# Designing a minibinder against a cAMP-binding domain

The target was a Bacteroidota cAMP-binding domain, from either CRP or a regulatory subunit of a cAMP-dependent protein kinase.

Target sequence: MNKLITKLNSVLPISLEEQNLIENNINLETINKGEIYSKRGEICRKLGFVLDGVFKVVRTNSNDDEFIQYFTTEGHFAVDIDSFTNKTPSKEYIKALTRCSVLTITDNSFKLFEDKIVNFSKIISLIKEQALLEKYNLKSEMFVDDALTKYNKLLQRHPSIIQRIPQNQIASFLGITQYTLSRIRAKR

Starting binder: MSKELKKYIKEVRKLKKEVRKVIKKGKKNPEDLPKLKKKLAKRVKKLHKAFAKALREGGNSEEFNEAKDEHAEIFFTGQKELEELEEEIEAEQ

Structure prediction before any mutation:
């Protein structure tokens, strides 16, 4: 069974006919390490379900300061959901930190699914709600969490991420130095 | 504008002010930092509740998205600076 369909069906039921519609209207994409999946300043027109790999989602301010807002891995969607939903220019970019495989839903397929699949809009709404709560709450907690707690929360969400991406990316996400990261990793 | 959205906007603004206060006062009086962070933690908890309520009532209005942008921008004003302050204090011990 297609992993995207399994994910959607786990939220609310999708009939076999509806599952076939999805299967026939999505695209497998390969994104090379270092490549941009979604560009800042452009409208995000695709929603990517990650089959394999790690993306970083990077927000920038007017001074070109950057911070890693989130990592997106298997079973989650690579998308700027506000840009995709509202058709507004994205304030972030999504970049592959590893080679990635993605099942992509384009604008056209998304509209088709909304029209033909009874539960599709509600499923997406529930996934969006959960993803936004998790993303923003985690970042807000970082103001009060110590480095070890931030590290443990990251590993709980992405158990193998330490072995998959460069340590400077992890340190940047946690808002700690590489020295501090090395120190808390040594406490294993 | 809904009550929940108004509350979320208010809590974002309060968190932004509290982060700036914690950094400023922590630099002056590092021994106060644990107490300052306890107050910050209470503010974060209030923000989580307000965000969840505003989001669940269907949040995607222009005002909601502006609040989320301000919420995200707090990282540019505070988190890195707070971590640097804590590391300086630790290194002096």
């Amino acid at each position: 069974m297609n992993k995207l369909i399994t994910k959607l069906n786990s939220v609310l039921p999708i009939s076999l006919e509806e599952q076939n519609l999805i299967e026939n209207n999505i695209n497998l994409e390969t994104i090379n390490k270092g490549e941009i999946y979604s560009k800042r300043g452009e409208i995000c027109r695709k929603l990517g379900f990650v089959l394999d790999g790690v993306f970083k989602v990077v927000r920038t301010n007017s001074n070109d300061d950057e911070f890693i807002q989130y990592f997106t891995t298997e079973g989650h969607f690579a998308v700027d959901i506000d840009s995709f939903t509202n058709k507004t220019p994205s304030k972030e970019y999504i970049k592959a930190l590893t080679r990635c495989s993605v099942l992509t839903i384009t604008d056209n397929s998304f509209k088709l699914f909304e029209d033909k699949i009874v539960n599709f809009s509600k499923i997406i709404s529930l996934i969006k709600e959960q993803a936004l709560l998790e993303k923003y709450n985690l970042k807000s907690e970082m103001f009060v969490d110590d480095a070890l707690t931030k590290y443990n929360k990251l590993l709980q969400r992405h158990p193998s991420i330490i072995q998959r991406i460069p340590q400077n990316q992890i340190a940047s996400f946690l808002g700690i130095t590489q020295y501090t990261l090395s120190r808390i990793r040594a406490k294993r | 504008m809904s009550k929940e959205l108004k509350k979320y906007i208010k809590e974002v603004r309060k968190l932004k002010k509290e982060v700036r206060k914690v950094i400023k006062k922590g630099k002056k009086n590092p021994e106060d930092l644990p107490k300052l962070k306890k107050k910050l933690a209470k503010r974060v908890k209030k923000l989580h509740k307000a965000f969840a309520k505003a989001l669940r009532e269907g949040g995607n209005s222009e005002e909601f998205n502006e609040a989320k942008d301000e919420h995200a921008e707090i990282f540019f004003t505070g988190q890195k600076e707070l971590e640097e302050l804590e590391e300086e204090i630790e290194a002096e011990q």

All structures and changes in binding described here were computed, not measured.

## Binder helix 2 and its neighbours

Given p.Lys37Leu/p.Phe51Tyr, the first mutant was expected to bind less well than the starting design, the initial running best. Both sites lay on binder helix 2. Leu37 only grazed the target's Val144, where lysine had packed. Phe51 had rested against the target's Leu132, Leu133 and Tyr136, but tyrosine lost Leu132, perhaps because its hydroxyl suited this greasy patch poorly.

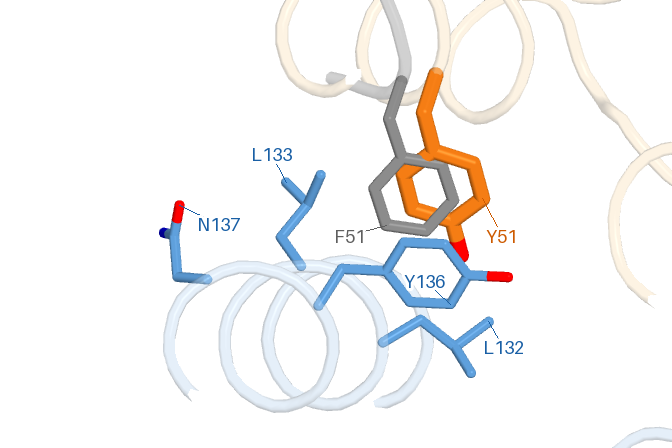
The p.Phe51Tyr site is shown with the old side chain gray, the new one orange, and target Leu132, Leu133, Tyr136 and Asn137 blue. Dashes in these pictures mark polar contacts in a single prediction; the text counts only contacts that most of the models share.

In the p.Ala52Gly/p.Leu55Ile/p.Arg56Tyr mutant, predicted binding was about as strong as in the running best, which was retained. Ile55 kept leucine's packing on the target's Glu129, Leu132 and Leu133, while position 52 remained marginal. Tyr56 gave up arginine's salt bridge to target Glu129, suggesting that this charge pair was dispensable.

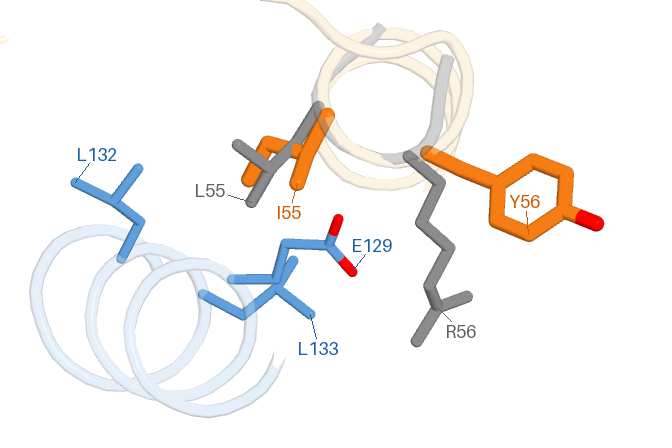
The p.Leu55Ile/p.Arg56Tyr sites are shown with target Glu129, Leu132 and Leu133.

The binder with p.Leu40Tyr/p.His48Gln was predicted to underperform the running best. Tyr40 still covered the target's Phe143 and Val144, although it brought a polar group to a nonpolar surface. Gln48 touched target Asn137 but lost histidine's hydrogen bond to that residue's backbone, along with the packing on target Glu141. Either substitution could have been responsible.

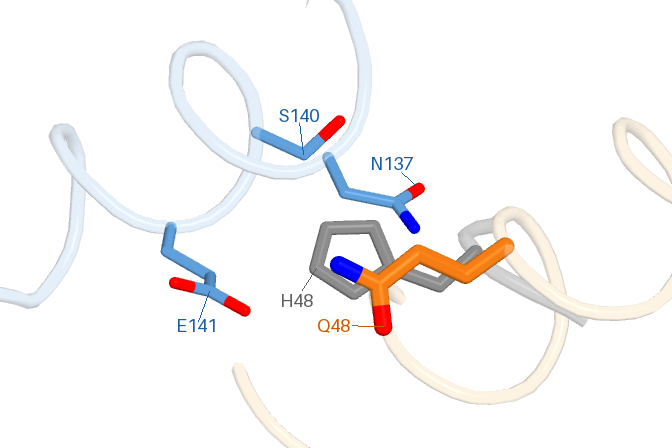
The p.His48Gln site is shown with target Asn137, Ser140 and Glu141.

With p.Ala41Asp/p.Phe51Trp/p.Arg56Asn, computed affinity fell sharply. Asp41 placed a charge against the target's hydrophobic Val144, where alanine had sat. Trp51 kept phenylalanine's partners, but its bulk may have disturbed binder Leu55, which lost target Glu129. Asn56 also surrendered the salt bridge to Glu129, though the earlier tyrosine had done so without evident cost.

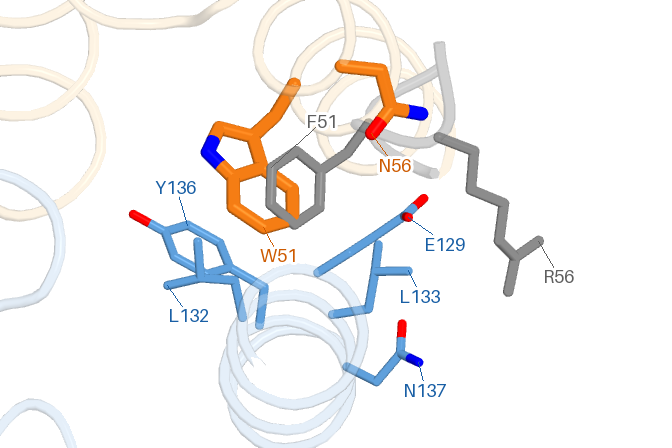
The p.Phe51Trp/p.Arg56Asn sites are shown with target Glu129, Leu132, Leu133, Tyr136 and Asn137.

If tested, p.Leu47Val/p.Phe51Leu/p.His71Leu was expected to come out behind the running best. Val47 gained packing on the target's Tyr136, but the smaller Leu51 no longer reached target Leu132 or Leu133. On helix 3, Leu71 kept target Tyr136 but could not make histidine's hydrogen bond to target Ser140. Hydrophobicity alone seemed insufficient without the matching shape.

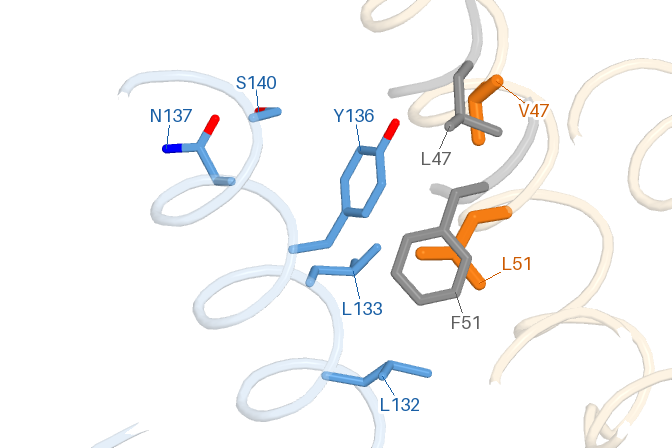
The p.Leu47Val/p.Phe51Leu sites are shown with target Leu132, Leu133, Tyr136, Asn137 and Ser140.

Given p.Val19Trp/p.Leu40Phe/p.Leu55His, the mutant was expected to fall far short of the running best. The enlarged side chains at 19, on helix 1, and at 40 still met the target's Phe143. His55 kept target Glu129 but lost Leu132 and Leu133. A polar ring probably suited those leucines poorly, though crowding around Phe143 may also have contributed.

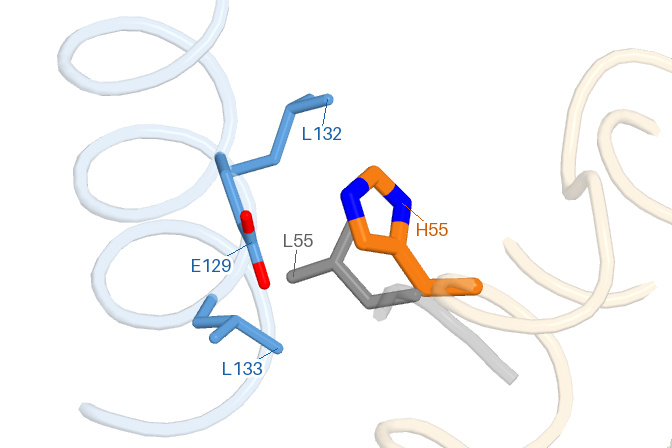
The p.Leu55His site is shown with target Glu129, Leu132 and Leu133.

## Where binder helices 2 and 3 meet the target

In the p.Ala41Tyr/p.Lys68Leu/p.Phe75Trp mutant, modelled binding was weaker than in the running best. Tyr41, like alanine, touched the target's Val144. On helix 3, Leu68 retained target Tyr136 but forfeited lysine's salt bridge to target Asp82. Trp75 kept the target's Lys139 and Phe143 while losing Phe67. Both the missing charge and the larger ring were plausible causes.

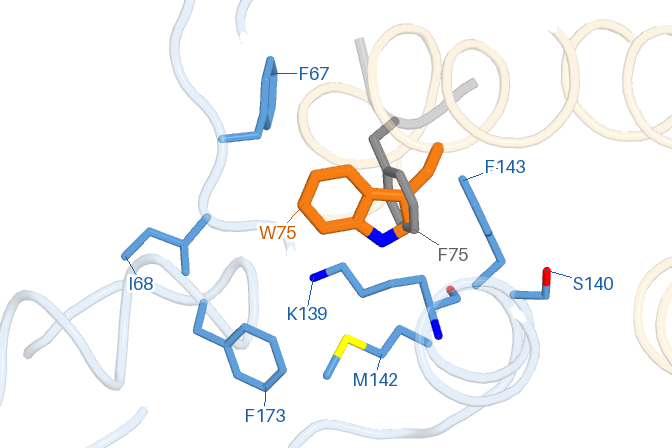
The p.Phe75Trp site is shown among target residues including Phe67, Lys139 and Phe143.

The binder with p.His48Gln/p.Glu87Leu was predicted to roughly match the running best and was not carried forward. This time Gln48 hydrogen-bonded to both the backbone and side chain of the target's Asn137, apparently standing in for histidine. Position 87 stayed peripheral, near target Thr177 and Thr180. This cast suspicion on Tyr40 in the earlier Gln48 mutant, without proving it responsible.

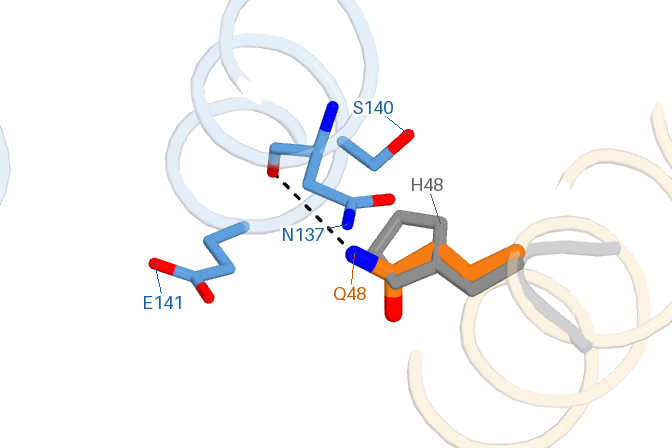
The p.His48Gln site is shown with target Asn137, Ser140 and Glu141.

With p.Phe51Met/p.Asp69Ser/p.Glu87Gln, predicted affinity dropped. The flexible Met51 lost the target's Leu132, as tyrosine and leucine had. Ser69 replaced aspartate's salt bridges to target Arg59 and Lys91 with hydrogen bonds, probably a poorer match for a positively charged site. Gln87 remained at the fringe.

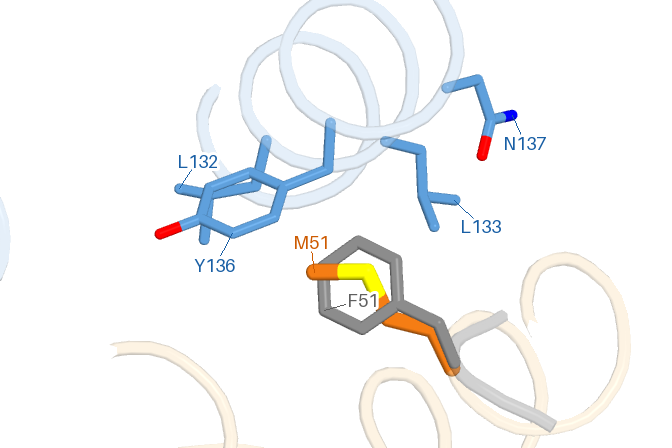
The p.Phe51Met site is shown with target Leu132, Leu133, Tyr136 and Asn137.

If tested, p.His48Thr/p.Leu55Lys/p.Phe76His was expected to finish far behind the running best. The shorter Thr48 exchanged the target's Asn137 and Glu141 for a hydrogen bond to Ser140. Lys55 brought charge to the hydrophobic patch and lost target Leu133. Phe76 had spread across the target's Thr60, Asn61, Asp65, Glu66 and Phe67, whereas histidine kept only Phe67. The costs could not be separated.

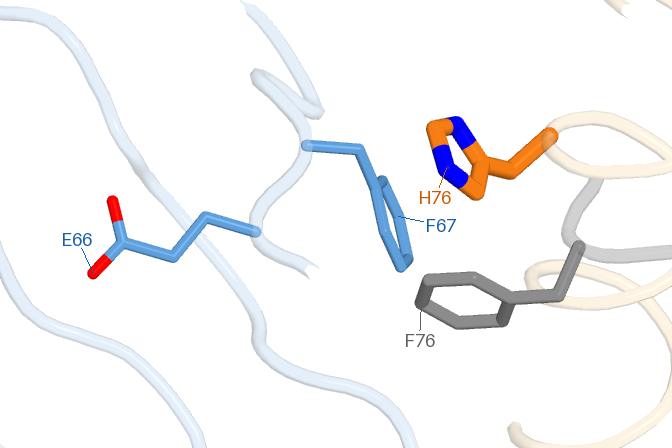
The p.Phe76His site is shown with target Glu66 and Phe67, with the old binder laid onto the new pose.

Given p.Val44Asn/p.Asn65Arg/p.Ala72Pro, the mutant was expected to bind far less well than the running best. It could not be placed reliably on the target, so its contacts were unknown. Previously, Val44 had packed on target Ser140 and Ala72 on target Arg59, while Asn65 had skimmed target Asp82 and Asn86. Proline lacks the backbone NH that a helix needs, so distortion of helix 3 was a reasonable guess.

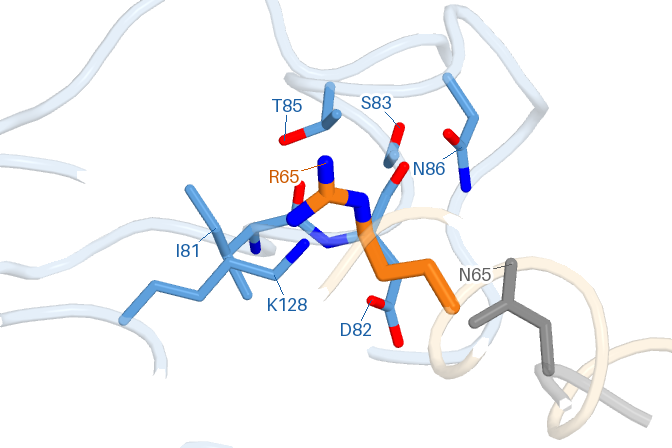
The p.Asn65Arg site is shown near target Asp82, Asn86 and Lys128, with the mutant laid onto the earlier design's pose.

## Binder helix 3 and the surface around target Phe143

In the p.Ala41Gly/p.Gln79Met mutant, predicted binding was stronger than in the running best, and both substitutions were carried forward. Met79 kept glutamine's contacts with the target's Met142 and Phe143 and also reached Leu174, plausibly because a flexible, nonpolar chain suited that cluster. Gly41 largely withdrew from target Val144, while binder Lys37 gained a hydrogen bond to that residue's backbone and binder Val44 gained target Phe143. Binder His48 and His71 lost their hydrogen bonds, so those appeared nonessential. Neither substitution was tried alone.

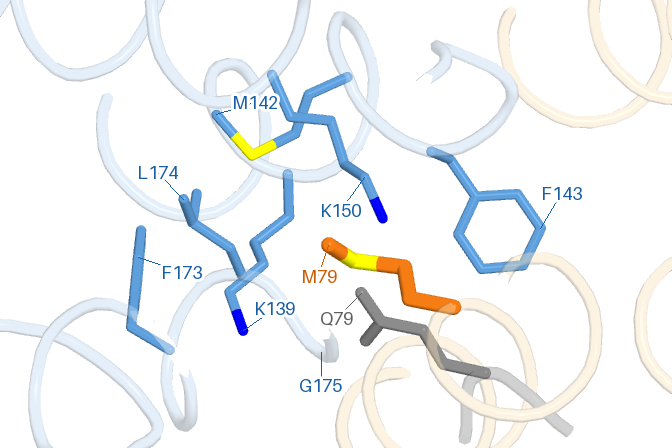
The p.Gln79Met site is shown among target residues including Met142, Phe143 and Leu174.

The binder with p.Asn65Ile/p.Thr77Asp/p.Glu83Gln was predicted to outbind the running best and replaced it, bringing all three helix 3 substitutions forward. Ile65 packed on the target's Asp82, and Asp77 hydrogen-bonded to target Asn61, where the old residues had made only glancing contact. Gln83 rested on target Ile176, as glutamate had in the preceding design. The binder's loop also gained backbone hydrogen bonds, from Gly58 and Gly59 to target Lys128 and from Asn60 to target Asn86. Closer seating of this loop may have helped, but no single substitution could be credited.

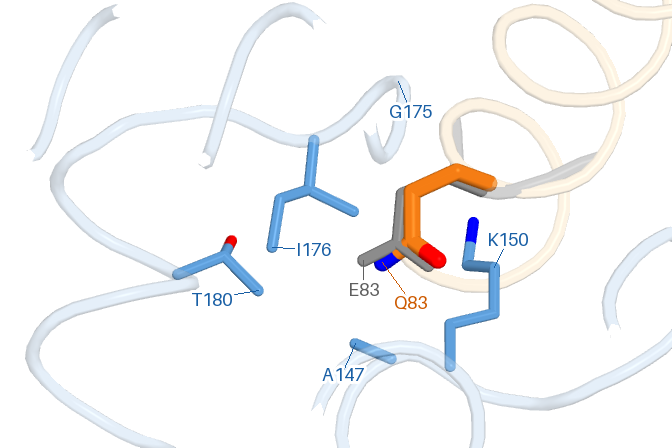
The p.Glu83Gln site is shown among target residues including Lys150, Ile176 and Thr180.

With p.Val12Ile/p.His71Leu/p.Glu81Ala, computed affinity fell below that of the new running best. Positions 12 and 81 had no lasting target contact before or after. Leu71 lost histidine's packing on the target's Tyr136, and binder Lys68 lost its backbone hydrogen bond to the same residue. Histidine's flat ring may have suited that neighbourhood better, consistent with the earlier Leu71 mutant.

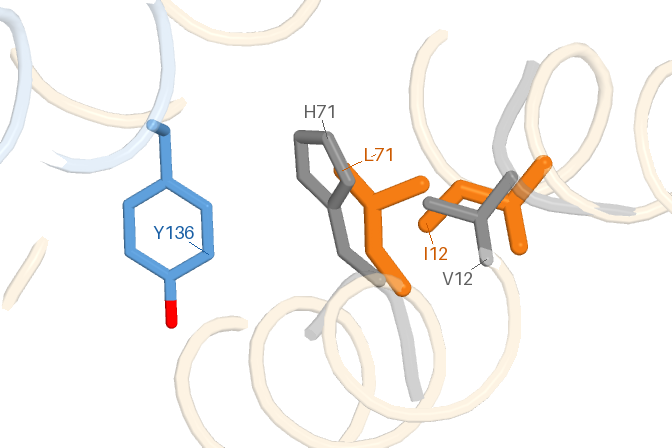
The p.Val12Ile/p.His71Leu sites are shown with target Tyr136.

If tested, p.Glu18Ala/p.Val44Ala/p.Glu81Ala was expected to come out about level with the running best, which stayed in place. Positions 18 and 81 lay outside the interface. Ala44 gave up valine's packing on the target's Ser140 and Phe143 but made a backbone hydrogen bond to Ser140. Binder Leu15 gained Phe143, perhaps compensating.

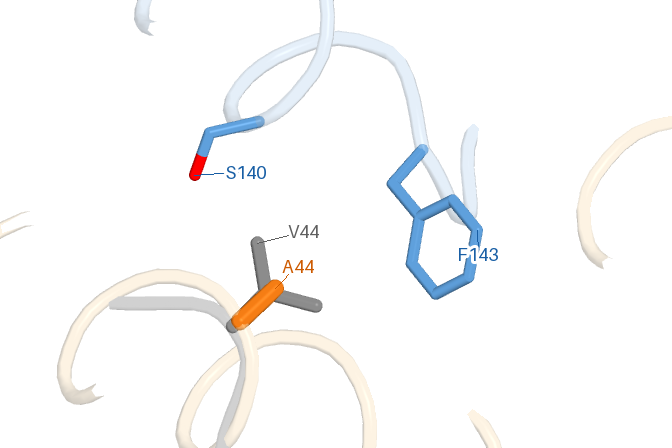
The p.Val44Ala site is shown with target Ser140 and Phe143.

Given p.Glu66Asp/p.Phe76His, the mutant was expected to roughly equal the running best and was not adopted. Asp66 formed a salt bridge to the target's Lys91, which glutamate had lacked, without an evident net gain. In this background Phe76 packed only on target Phe67, and histidine preserved that contact, so either ring seemed adequate.

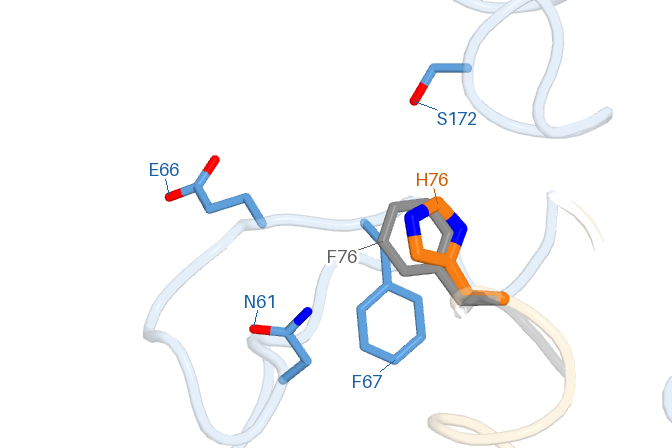
The p.Phe76His site is shown with target Asn61, Glu66, Phe67 and Ser172.

In the p.Val44Met/p.Ile65Asp/p.His71Arg mutant, modelled binding was much weaker than in the running best. Met44 kept valine's partners, and Arg71 held the target's Tyr136 while adding hydrogen bonds to its backbone and to target Ser140. Asp65, however, put a negative charge beside target Asp82, and the binder loop lost its backbone hydrogen bonds to target Lys128 and Asn86. Repulsion was the likeliest explanation, although the longer side chains could have contributed.

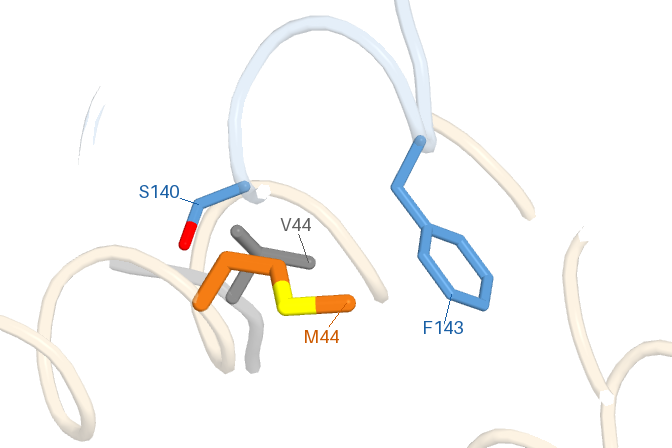
The p.Val44Met site is shown with target Ser140 and Phe143.

## The interface as a whole

The best design carried p.Ala41Gly/p.Asn65Ile/p.Thr77Asp/p.Gln79Met/p.Glu83Gln. It was predicted to bind better than the starting design, with a confidently modelled interface.

Final binder: MSKELKKYIKEVRKLKKEVRKVIKKGKKNPEDLPKLKKKLGKRVKKLHKAFAKALREGGNSEEFIEAKDEHAEIFFDGMKELQELEEEIEAEQ

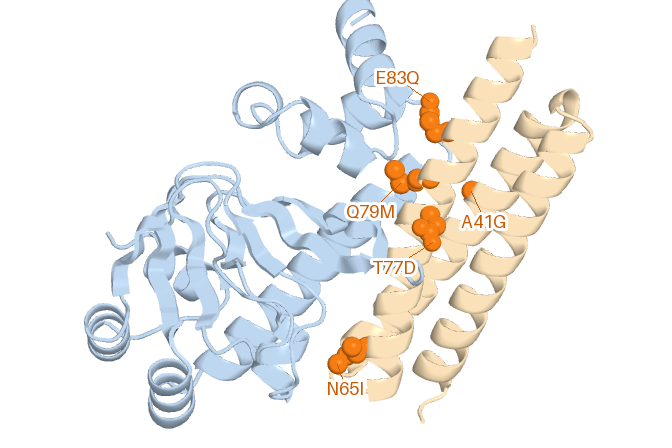
The final complex is shown with the target pale blue, the binder pale orange, and side chains that differ from the start as orange spheres.

Because substitutions always came in groups, preferences at single positions remained inferences. The predictions favored hydrophobic cover of two target surfaces. The Leu132, Leu133 and Tyr136 patch suited binder Phe51 and leucine or isoleucine at 55, with histidine at 71 against Tyr136. The surface around Phe143 suited binder Val19, Leu40, Phe75 and a small nonpolar residue at 44, with Met79 extending to target Leu174.

Around these patches, the predictions favored binder Lys68 opposite target Asp82, binder Asp69 opposite target Arg59 and Lys91, and binder Asp77 beside target Asn61. They also favored an uncharged residue such as isoleucine at 65, with the binder loop lying against target Lys128 and Asn86. Position 48 accepted histidine or glutamine, 76 accepted either ring in the final background, and 56 did not appear to need its charge.

The predictions argued against replacing binder Phe51, placing polar or charged residues at 55, enlarging 19, 40 or 75, putting proline inside helix 3, and setting an acidic side chain beside the target's Val144 or Asp82.